The target is the protein component of ribonuclease P from Rhodobacterales.

Target sequence: MAAIRSHLPDRPIAVLRQRSEFLRAAVTQRKGMPGFLLQARLRDPAEPVPPGLIRIGFTCSKKLGNAVARNRAKRRLREIARAVLPEAGRPGWDYVLIGRPEATATRDFAALCTDLGEALNVIHDLPIEPRRPRGRKPGAKPRKVAS

Starting minibinder: DEEEEFEDVMYDIFKELYKIADDLSDEELAEVAINKLKKYYKEKGNLKILKRLVEEIDIIVFQPNGDESYYDYMLEKVLEDQ

Predicted complex (target, then binder):
């Protein structure tokens, strides 16, 4: 009973596991939806990750509930990612879905899938570069100011 | 602006953390995060932003692969020395 893995050119999808990968996605583009928050980044080609790989991570706040509730929410997010990313995900991108209290566990599954498709459309049209703070704190060493 | 301050501080902390996050245990990384949060809080004293930063670190760093939240632990440790 082994899973059959296709070698045809589809969009392979892996799960993010390393904390650095989540941290990198967290400082880039984001889009809030009724059922979750989406974070996404296009990887630097120099990173040691296959360039065609799509990666997806899942997380949530402890405010979402106990471990059972959080795992249920993460499971629903995995299912929408499985349903949507093969067609709408882009090679070379990392995505993170962050569950919301109540909504992730209770919102209609088809509505969650629609949310993800919409969020991906929006986020893919945003600037590729990470969001940067506009100001600097007094007393910090000078750094290059982005316009 | 509180949102701009939160984003600026979060960005700086996260940029530092991702350089070391994969080489440390959860407890070691929490200690590093606590020290950075203590520096922020001693300098700025904004409890509302501190709580947001602790929550964001927990969500991004500790909740993806773990069942245990570090929110209460980190917040308690940051405030313990005040």
């Amino acid at each position: 009973m082994a899973a059959i893995r296709s070698h045809l050119p589809d969009r392979p999808i892996a799960v993010l596991r390393q904390r650095s990968e989540f941290l990198r996605a967290a400082v880039t583009q984001r889009k809030g939806m009724p059922g979750f928050l989406l974070q996404a980044r296009l990887r630097d080609p120099a990173e040691p990750v296959p360039p065609g790989l799509i990666r997806i991570g899942f997380t949530c706040s402890k405010k979402l509930g106990n471990a059972v509730a959080r795992n249920r929410a993460k499971r629903r997010l995995r299912e929408i990612a499985r349903a949507v990313l093969p067609e709408a995900g882009r090679p070379g991108w990392d995505y993170v879905l962050i569950g919301r209290p109540e909504a992730t566990a209770t919102r209609d599954f088809a509505a969650l899938c629609t949310d993800l498709g919409e969020a991906l459309n929006v986020i893919h049209d945003l600037p590729i570069e990470p969001r940067r703070p506009r100001g600097r704190k007094p007393g910090a060493k000078p750094r290059k100011v982005a316009s | 602006d509180e949102e701009e301050e939160f984003e600026d501080v979060m960005y700086d902390i996260f940029k530092e953390l991702y350089k070391i996050a994969d080489d440390l245990s959860d407890e070691e990384l929490a200690e590093v995060a606590i020290n950075k949060l203590k520096k922020y809080y001693k300098e700025k004293g904004n409890l509302k932003i501190l709580k947001r930063l602790v929550e964001e670190i927990d969500i991004i760093v500790f909740q993806p692969n773990g069942d245990e939240s570090y929110y209460d632990y980190m917040l308690e440790k940051v405030l313990e020395d005040q």

Every structure and binding effect described here was predicted by computer, not measured.

## Step 1: position 65

With binder Asn65 swapped to Phe, predicted affinity for the target increased. This loop residue had hydrogen-bonded to the backbone of target Arg17. Phe gave up that bond and lay against target Arg17, Gln18, Arg19 and Phe22. An aromatic ring can cover both another ring and the greasy stems of long polar side chains, which probably repaid the lost bond. This variant became the current lead.

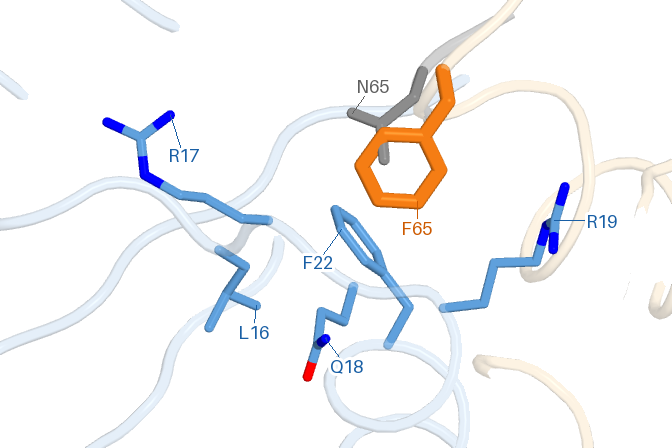
Asn65 to Phe near target Arg17, Gln18, Arg19 and Phe22, with the old side chain gray, the new one orange and target residues blue. The close-ups each come from a single predicted structure, whose polar contacts are dashed; the discussion ignores those that don't recur across predictions.

## Step 2: positions 55 and 68

Owing to the binder swaps Glu55 to Lys and Glu68 to Met, the modelled complex weakened sharply, and the binder could not be placed reliably. In helix 3, Glu55 had hydrogen-bonded to target Ser61 and formed a salt bridge with target Lys63, while loop residue Glu68 only grazed target Arg70. Putting one lysine beside another may have caused repulsion, but the two swaps could not be judged separately. Neither was kept.

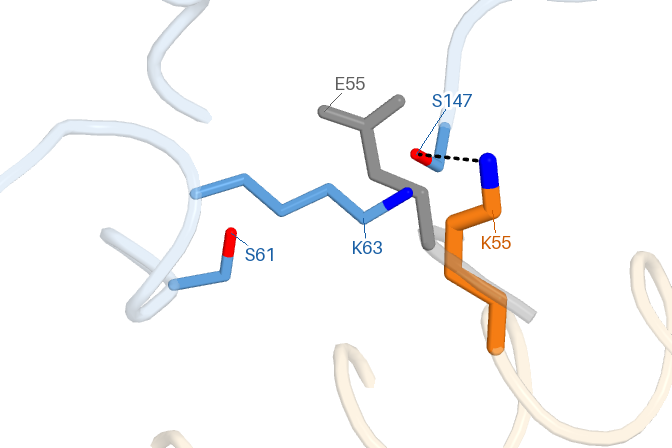
Glu55 to Lys, shown with target Ser61 and Lys63.

## Step 3: position 22

The binder's Asp22 to Asn variant was a drop, predicted to bind far worse. Asp22 had hydrogen-bonded to the backbone of target Arg19 and Ser20, and to the Ser20 side chain. Asn bonded to target Gln18 and Ser20 but lost the backbone bonds. A target helix begins here, and its exposed backbone NH groups likely suit a negative carboxylate much better than a neutral amide.

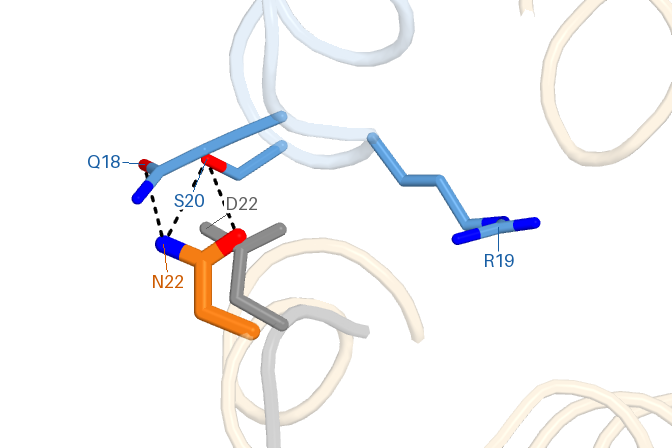
Asp22 to Asn, shown with target Gln18, Arg19 and Ser20.

## Step 4: position 4

When binder Glu4 was changed to Arg, expected affinity stayed put. Near the start of helix 1, Glu4 had only brushed target Arg134 and Gly135. Arg brought a like charge close to Arg134 with no evident cost, perhaps because side chains at this edge had room to move apart. The current lead kept Glu4.

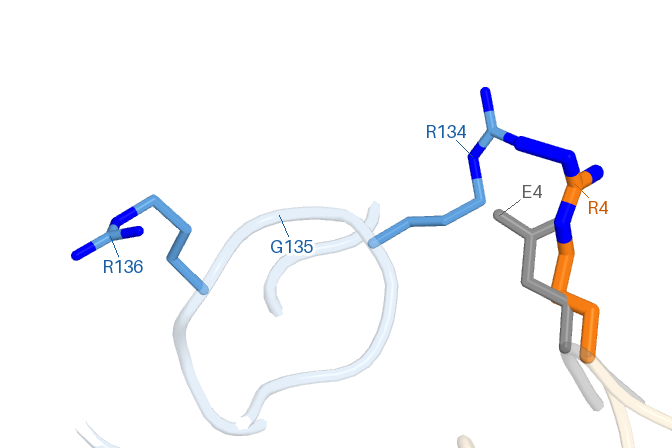
Glu4 to Arg beside target Arg134, Gly135 and Arg136.

## Step 5: positions 4 and 11

With binder Glu4 swapped to Ile and Tyr11 to Phe, the predicted complex became much weaker, and no trustworthy binding arrangement emerged. Tyr11, in helix 1, had rested against target Val27 and Pro133. Phe keeps the ring and lacks only the hydroxyl. Since position 4 had tolerated Arg, suspicion fell on Tyr11, but its contacts showed no hydrogen bond to lose, and Ile4 could not be cleared. Both swaps were discarded.

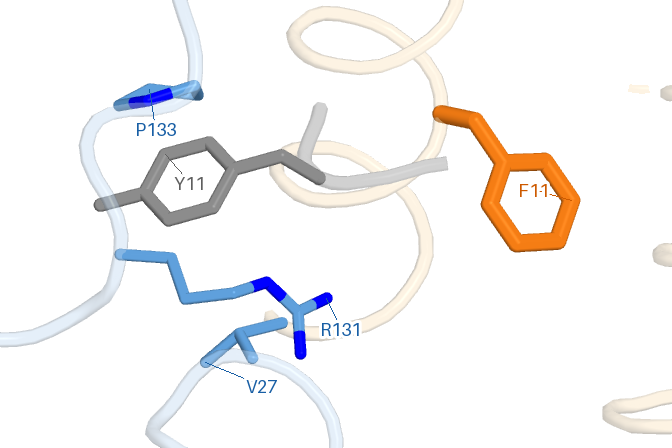
Tyr11 to Phe near target Val27, Arg131 and Pro133, with the variant overlaid on the earlier design's pose.

## Step 6: position 63

The binder's Gln63 to Asn variant was set aside, with worse predicted binding. At the end of helix 3, the Gln side chain had hydrogen-bonded to target Arg70. Asn, one methylene shorter, bonded to the backbone of target Cys60 instead, while the binder's backbone kept its bond to target Lys74. Reaching Arg70 was apparently worth more than the replacement bond.

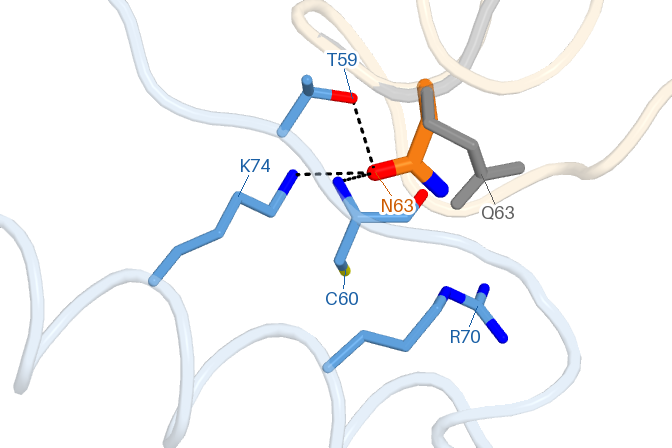
Gln63 to Asn among target Thr59, Cys60, Arg70 and Lys74.

## Step 7: position 17

On changing binder Leu17 to Ile, computed affinity fell steeply. Both side chains touched target Leu23, so the contacts did not explain the loss. Ile branches closer to the backbone, which might have disturbed the seating of helix 1 against the target or the rest of the binder. Leu17 stayed.

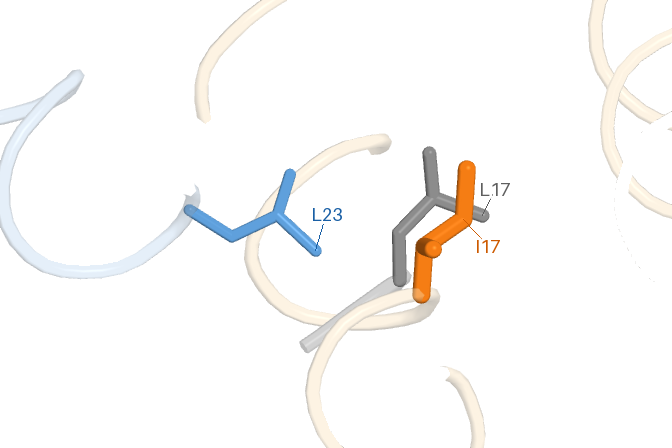
Leu17 to Ile next to target Leu23.

## Step 8: position 4

After the binder swap Glu4 to Gln, the modelled complex held about as well as before. The faint contact with target Arg134 and Gly135 gave way to an equally faint one with target Arg136. Negative, positive and neutral side chains had now performed alike here, suggesting that this position's charge mattered little. The current lead was unchanged.

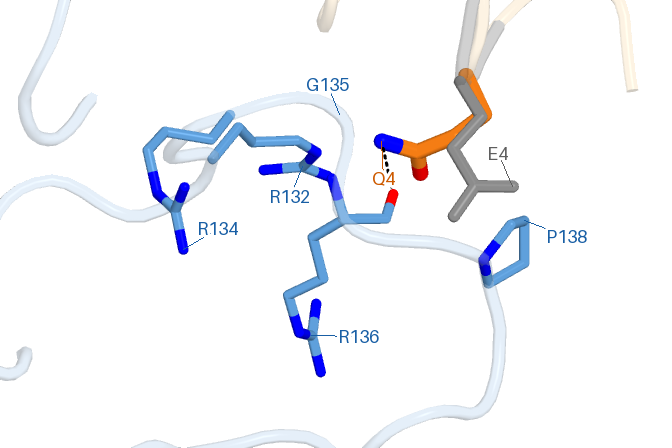
Glu4 to Gln near target Arg134, Gly135 and Arg136.

## Step 9: positions 18 and 42

The variant combining binder Tyr18 to Glu and Lys42 to Arg was a keeper, predicted to bind better. In helix 1, Glu18 preserved the tyrosine's contacts with target Ser20, Leu23 and Arg24, and added a salt bridge to Arg24. Position 42, in helix 2, had no lasting contact with the target as either residue.

The visible change was at position 18, but that alone did not establish which swap helped, or whether the salt bridge mattered. Both swaps went into the current lead.

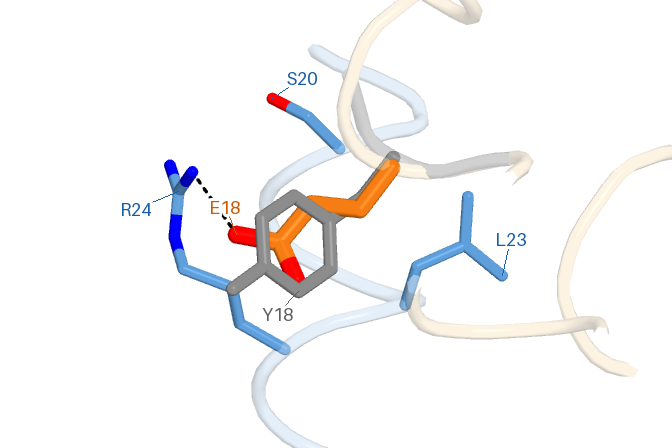
Tyr18 to Glu, shown with target Ser20, Leu23 and Arg24.

## Step 10: position 14

When binder Phe14 became Ile, predicted affinity dropped a long way. The ring on helix 1 had covered target Leu23, Ala26 and Val27, and Ile no longer reached Ala26. Elsewhere, binder Leu17 left target Leu23, binder Glu55 lost its bond to target Ser61, and binder Ile59 lost its backbone bond to target Thr59. Binder Gln63 gained a contact with target Ser61. These scattered changes suggested that the branched side chain had shifted the binder's whole fit. The swap was rejected.

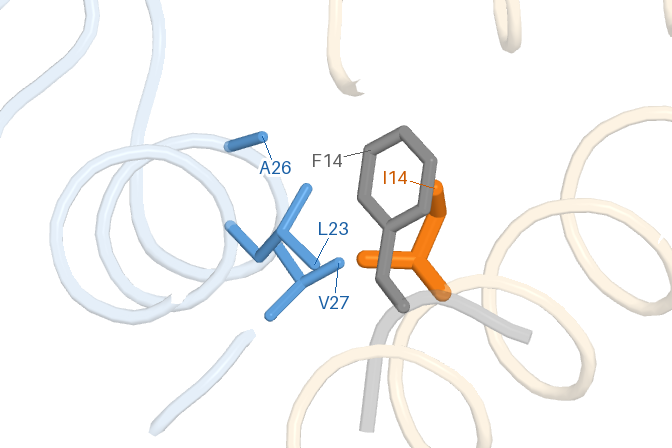
Phe14 to Ile against target Leu23, Ala26 and Val27.

## Step 11: position 43

With binder Glu43 swapped to Gln, the computed complex was about as stable as before. Neither side chain on helix 2 kept in touch with the target, so removing the charge probably had little to act on. The current lead retained Glu43.

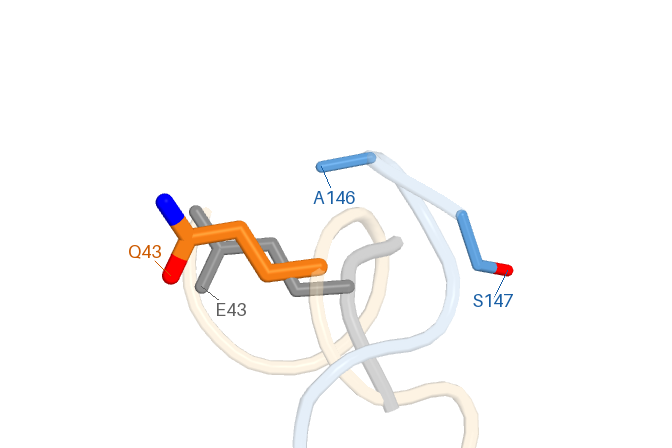
Glu43 to Gln, shown with target Ala146 and Ser147.

## Step 12: positions 43 and 64

The variant carrying binder Glu43 to Tyr and Pro64 to Val was dropped, as it was expected to bind far worse. Position 43 remained off the interface, and Val64 touched target Phe22 and Thr59 just as Pro had. However, binder Gln63 and Asp67 picked up bonds to target Lys62, while the Leu17 contact and the Glu55 and Ile59 bonds lost in step 10 disappeared again. Proline's rigid ring may have held this loop in shape, although a contribution from Tyr43 could not be excluded.

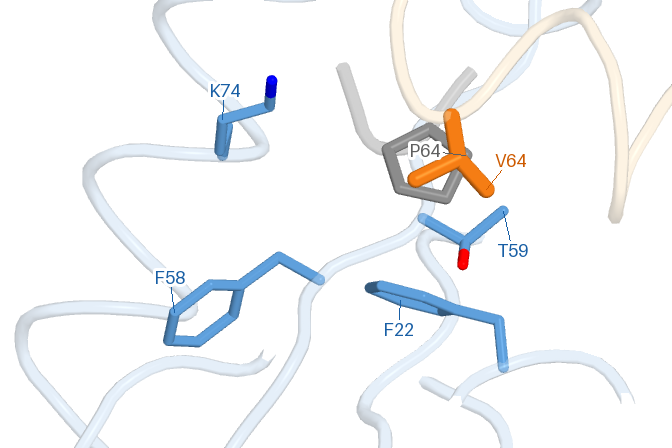
Pro64 to Val near target Phe22, Phe58, Thr59 and Lys74.

## Step 13: position 18

On swapping binder Glu18 to Gln, expected affinity hardly moved. Gln lost the salt bridge to target Arg24 and the contact with target Ser20. It still lay against target Leu23 and Arg24, and it hydrogen-bonded to the Leu23 backbone. The salt bridge therefore looked dispensable. Glu18 remained in the current lead.

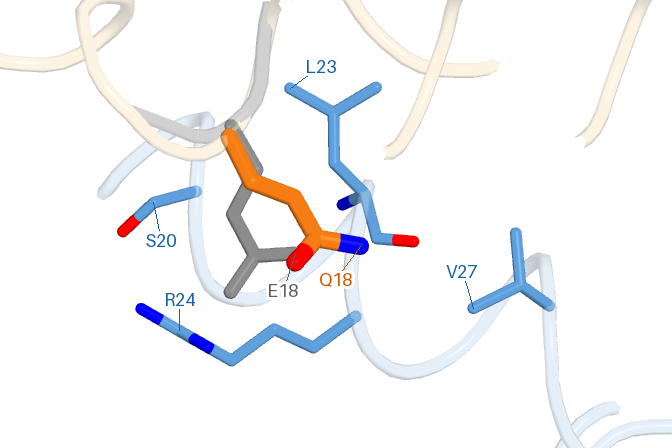
Glu18 to Gln, shown with target Ser20, Leu23, Arg24 and Val27.

## Step 14: positions 14 and 67

Following the binder swaps Phe14 to Asn and Asp67 to Glu, the modelled complex stayed about as strong. Asn14 lost target Ala26 but still touched target Leu23 and Val27, and added a hydrogen bond to the Leu23 backbone. Loop residue Glu67 kept its backbone bond to target Arg70 but lost Asp's bond to target Asn71. Binder Glu18 also slipped off target Ser20.

Both Asn14 and Ile14 missed Ala26, so that contact alone was unlikely to explain step 10. Asn's new bond, its unbranched beta carbon or the accompanying swap may have made the difference. The pair was not carried forward.

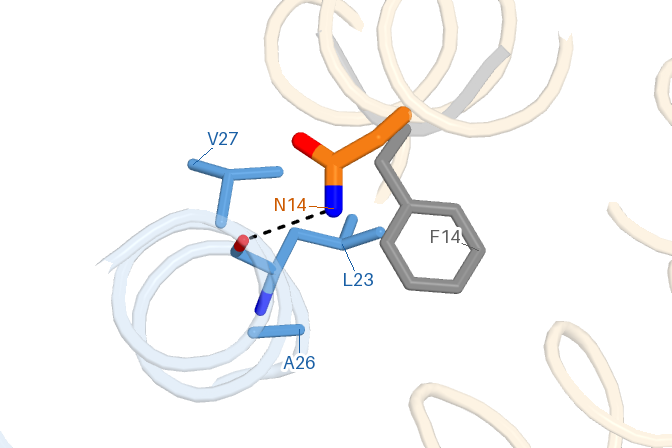
Phe14 to Asn against target Leu23, Ala26 and Val27.

## Step 15: position 18

The binder's Glu18 to Thr variant brought no predicted gain or loss. Thr touched target Ser20 and Arg24 without the salt bridge or the target Leu23 contact, and binder Asp67 gained a contact with target Ala67. Glu, Gln and Thr thus served about equally. If position 18 drove the gain in step 9, shedding the bulky tyrosine was a likelier reason than adding charge. The current lead stood.

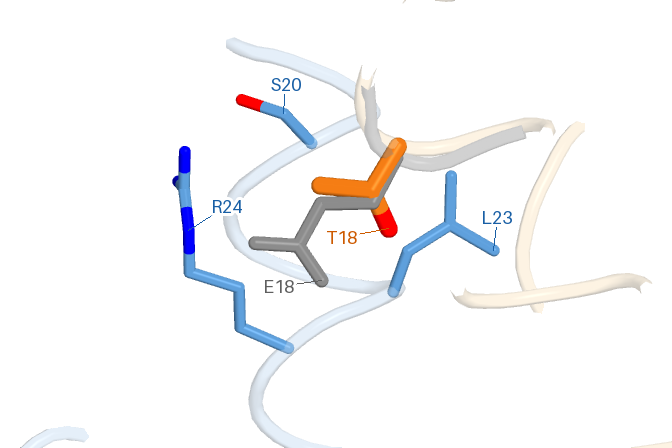
Glu18 to Thr, shown with target Ser20, Leu23 and Arg24.

## Step 16: positions 60 and 67

When binder Ile60 was swapped to Leu and Asp67 to Gly, predicted affinity decreased greatly. In helix 3, Ile60 had nestled against target Phe22, Leu23 and Ala26, whereas Leu reached only Ala26. Gly67 lost the bonds to target Arg70 and Asn71, and binder Leu17 came away from target Leu23. A poorer hydrophobic fit, a floppier loop or both could have been responsible. Neither swap was kept.

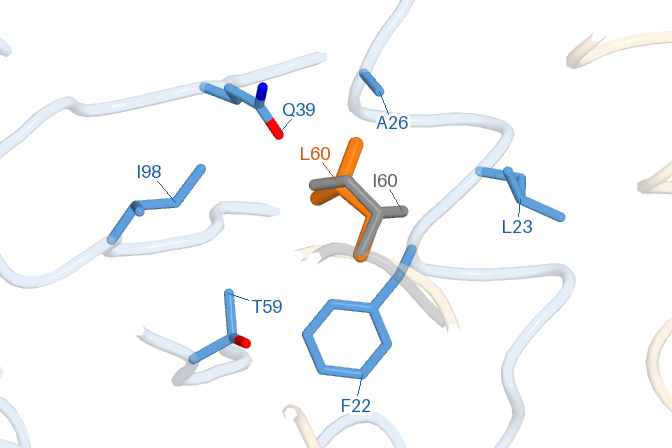
Ile60 to Leu near target Phe22, Leu23 and Ala26.

## Step 17: position 7

With binder Glu7 swapped to Phe, the computed complex remained about as firm. Glu7, in helix 1, had formed salt bridges with target Arg30 and Arg131. Phe instead leaned on target Arg132 and Pro133, so the new nonpolar contact may have offset the lost charge pairing. The current lead kept Glu7.

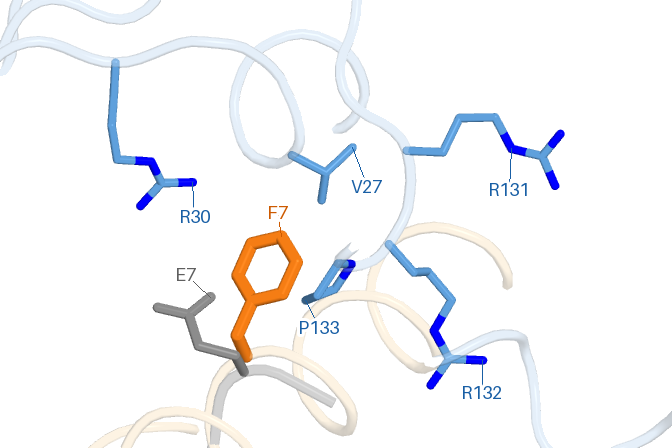
Glu7 to Phe among target Arg30, Arg131, Arg132 and Pro133.

## Step 18: position 55

The binder's Glu55 to Asn variant was a draw, with predicted binding about unchanged. Asn gave up the salt bridge to target Lys63 and the hydrogen bond to target Ser61, which it now only skimmed. Losing those interactions was thus unlikely to explain step 2, leaving the introduced positive charge or Met68 as suspects. This swap was not adopted.

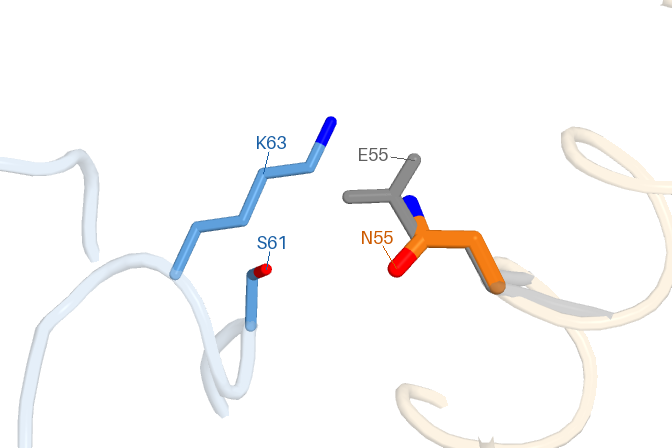
Glu55 to Asn beside target Ser61 and Lys63.

## The final design and what the target favors

The best design overall came from step 9 and carried Asn65 to Phe, Tyr18 to Glu and Lys42 to Arg. It was predicted to bind far better than the starting design, with a confidently modelled interface.

Final sequence: DEEEEFEDVMYDIFKELEKIADDLSDEELAEVAINKLKKYYREKGNLKILKRLVEEIDIIVFQPFGDESYYDYMLEKVLEDQ

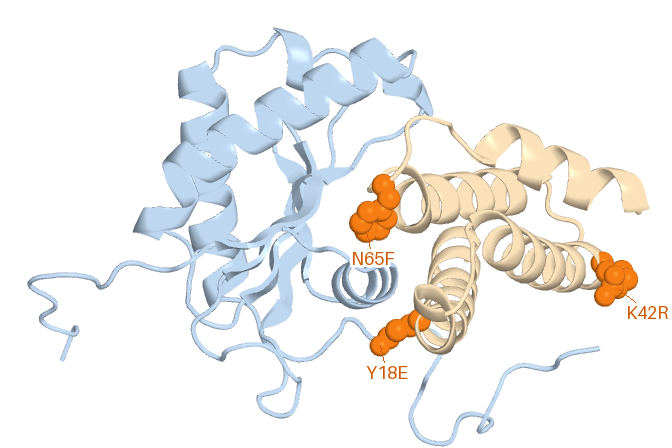
The whole final complex, with the target pale blue, the binder pale orange and the side chains that differ from the start as orange spheres.

The predictions favored a close fit over the target's Phe22, Leu23, Ala26 and Val27, supplied by binder Tyr11, Phe14, Leu17, Ile60 and Pro64, with an aromatic ring at binder position 65 extending it toward target Arg17 through Arg19. Shape seemed to matter more than greasiness: Ile was costly at binder positions 14 and 17, while Asn14 was tolerated in a paired swap. The evidence for keeping Tyr11, Ile60 and Pro64 came only from paired swaps and was less certain.

Among polar residues, the predictions favored a carboxylate at binder position 22, facing the backbone of target Arg19 and Ser20, and a Gln at binder position 63, long enough to reach target Arg70. Asn was a poor substitute at both.

Although the target is rich in Arg and Lys, the salt bridges from binder positions 7, 18 and 55 were each replaceable. Position 18 accepted Glu, Gln or Thr, and positions 4 and 43 tolerated their single swaps. The predictions argued mainly against disturbing the hydrophobic fit or those key hydrogen bonds and, more tentatively, against Lys at binder position 55 or a looser loop at binder positions 64 and 67.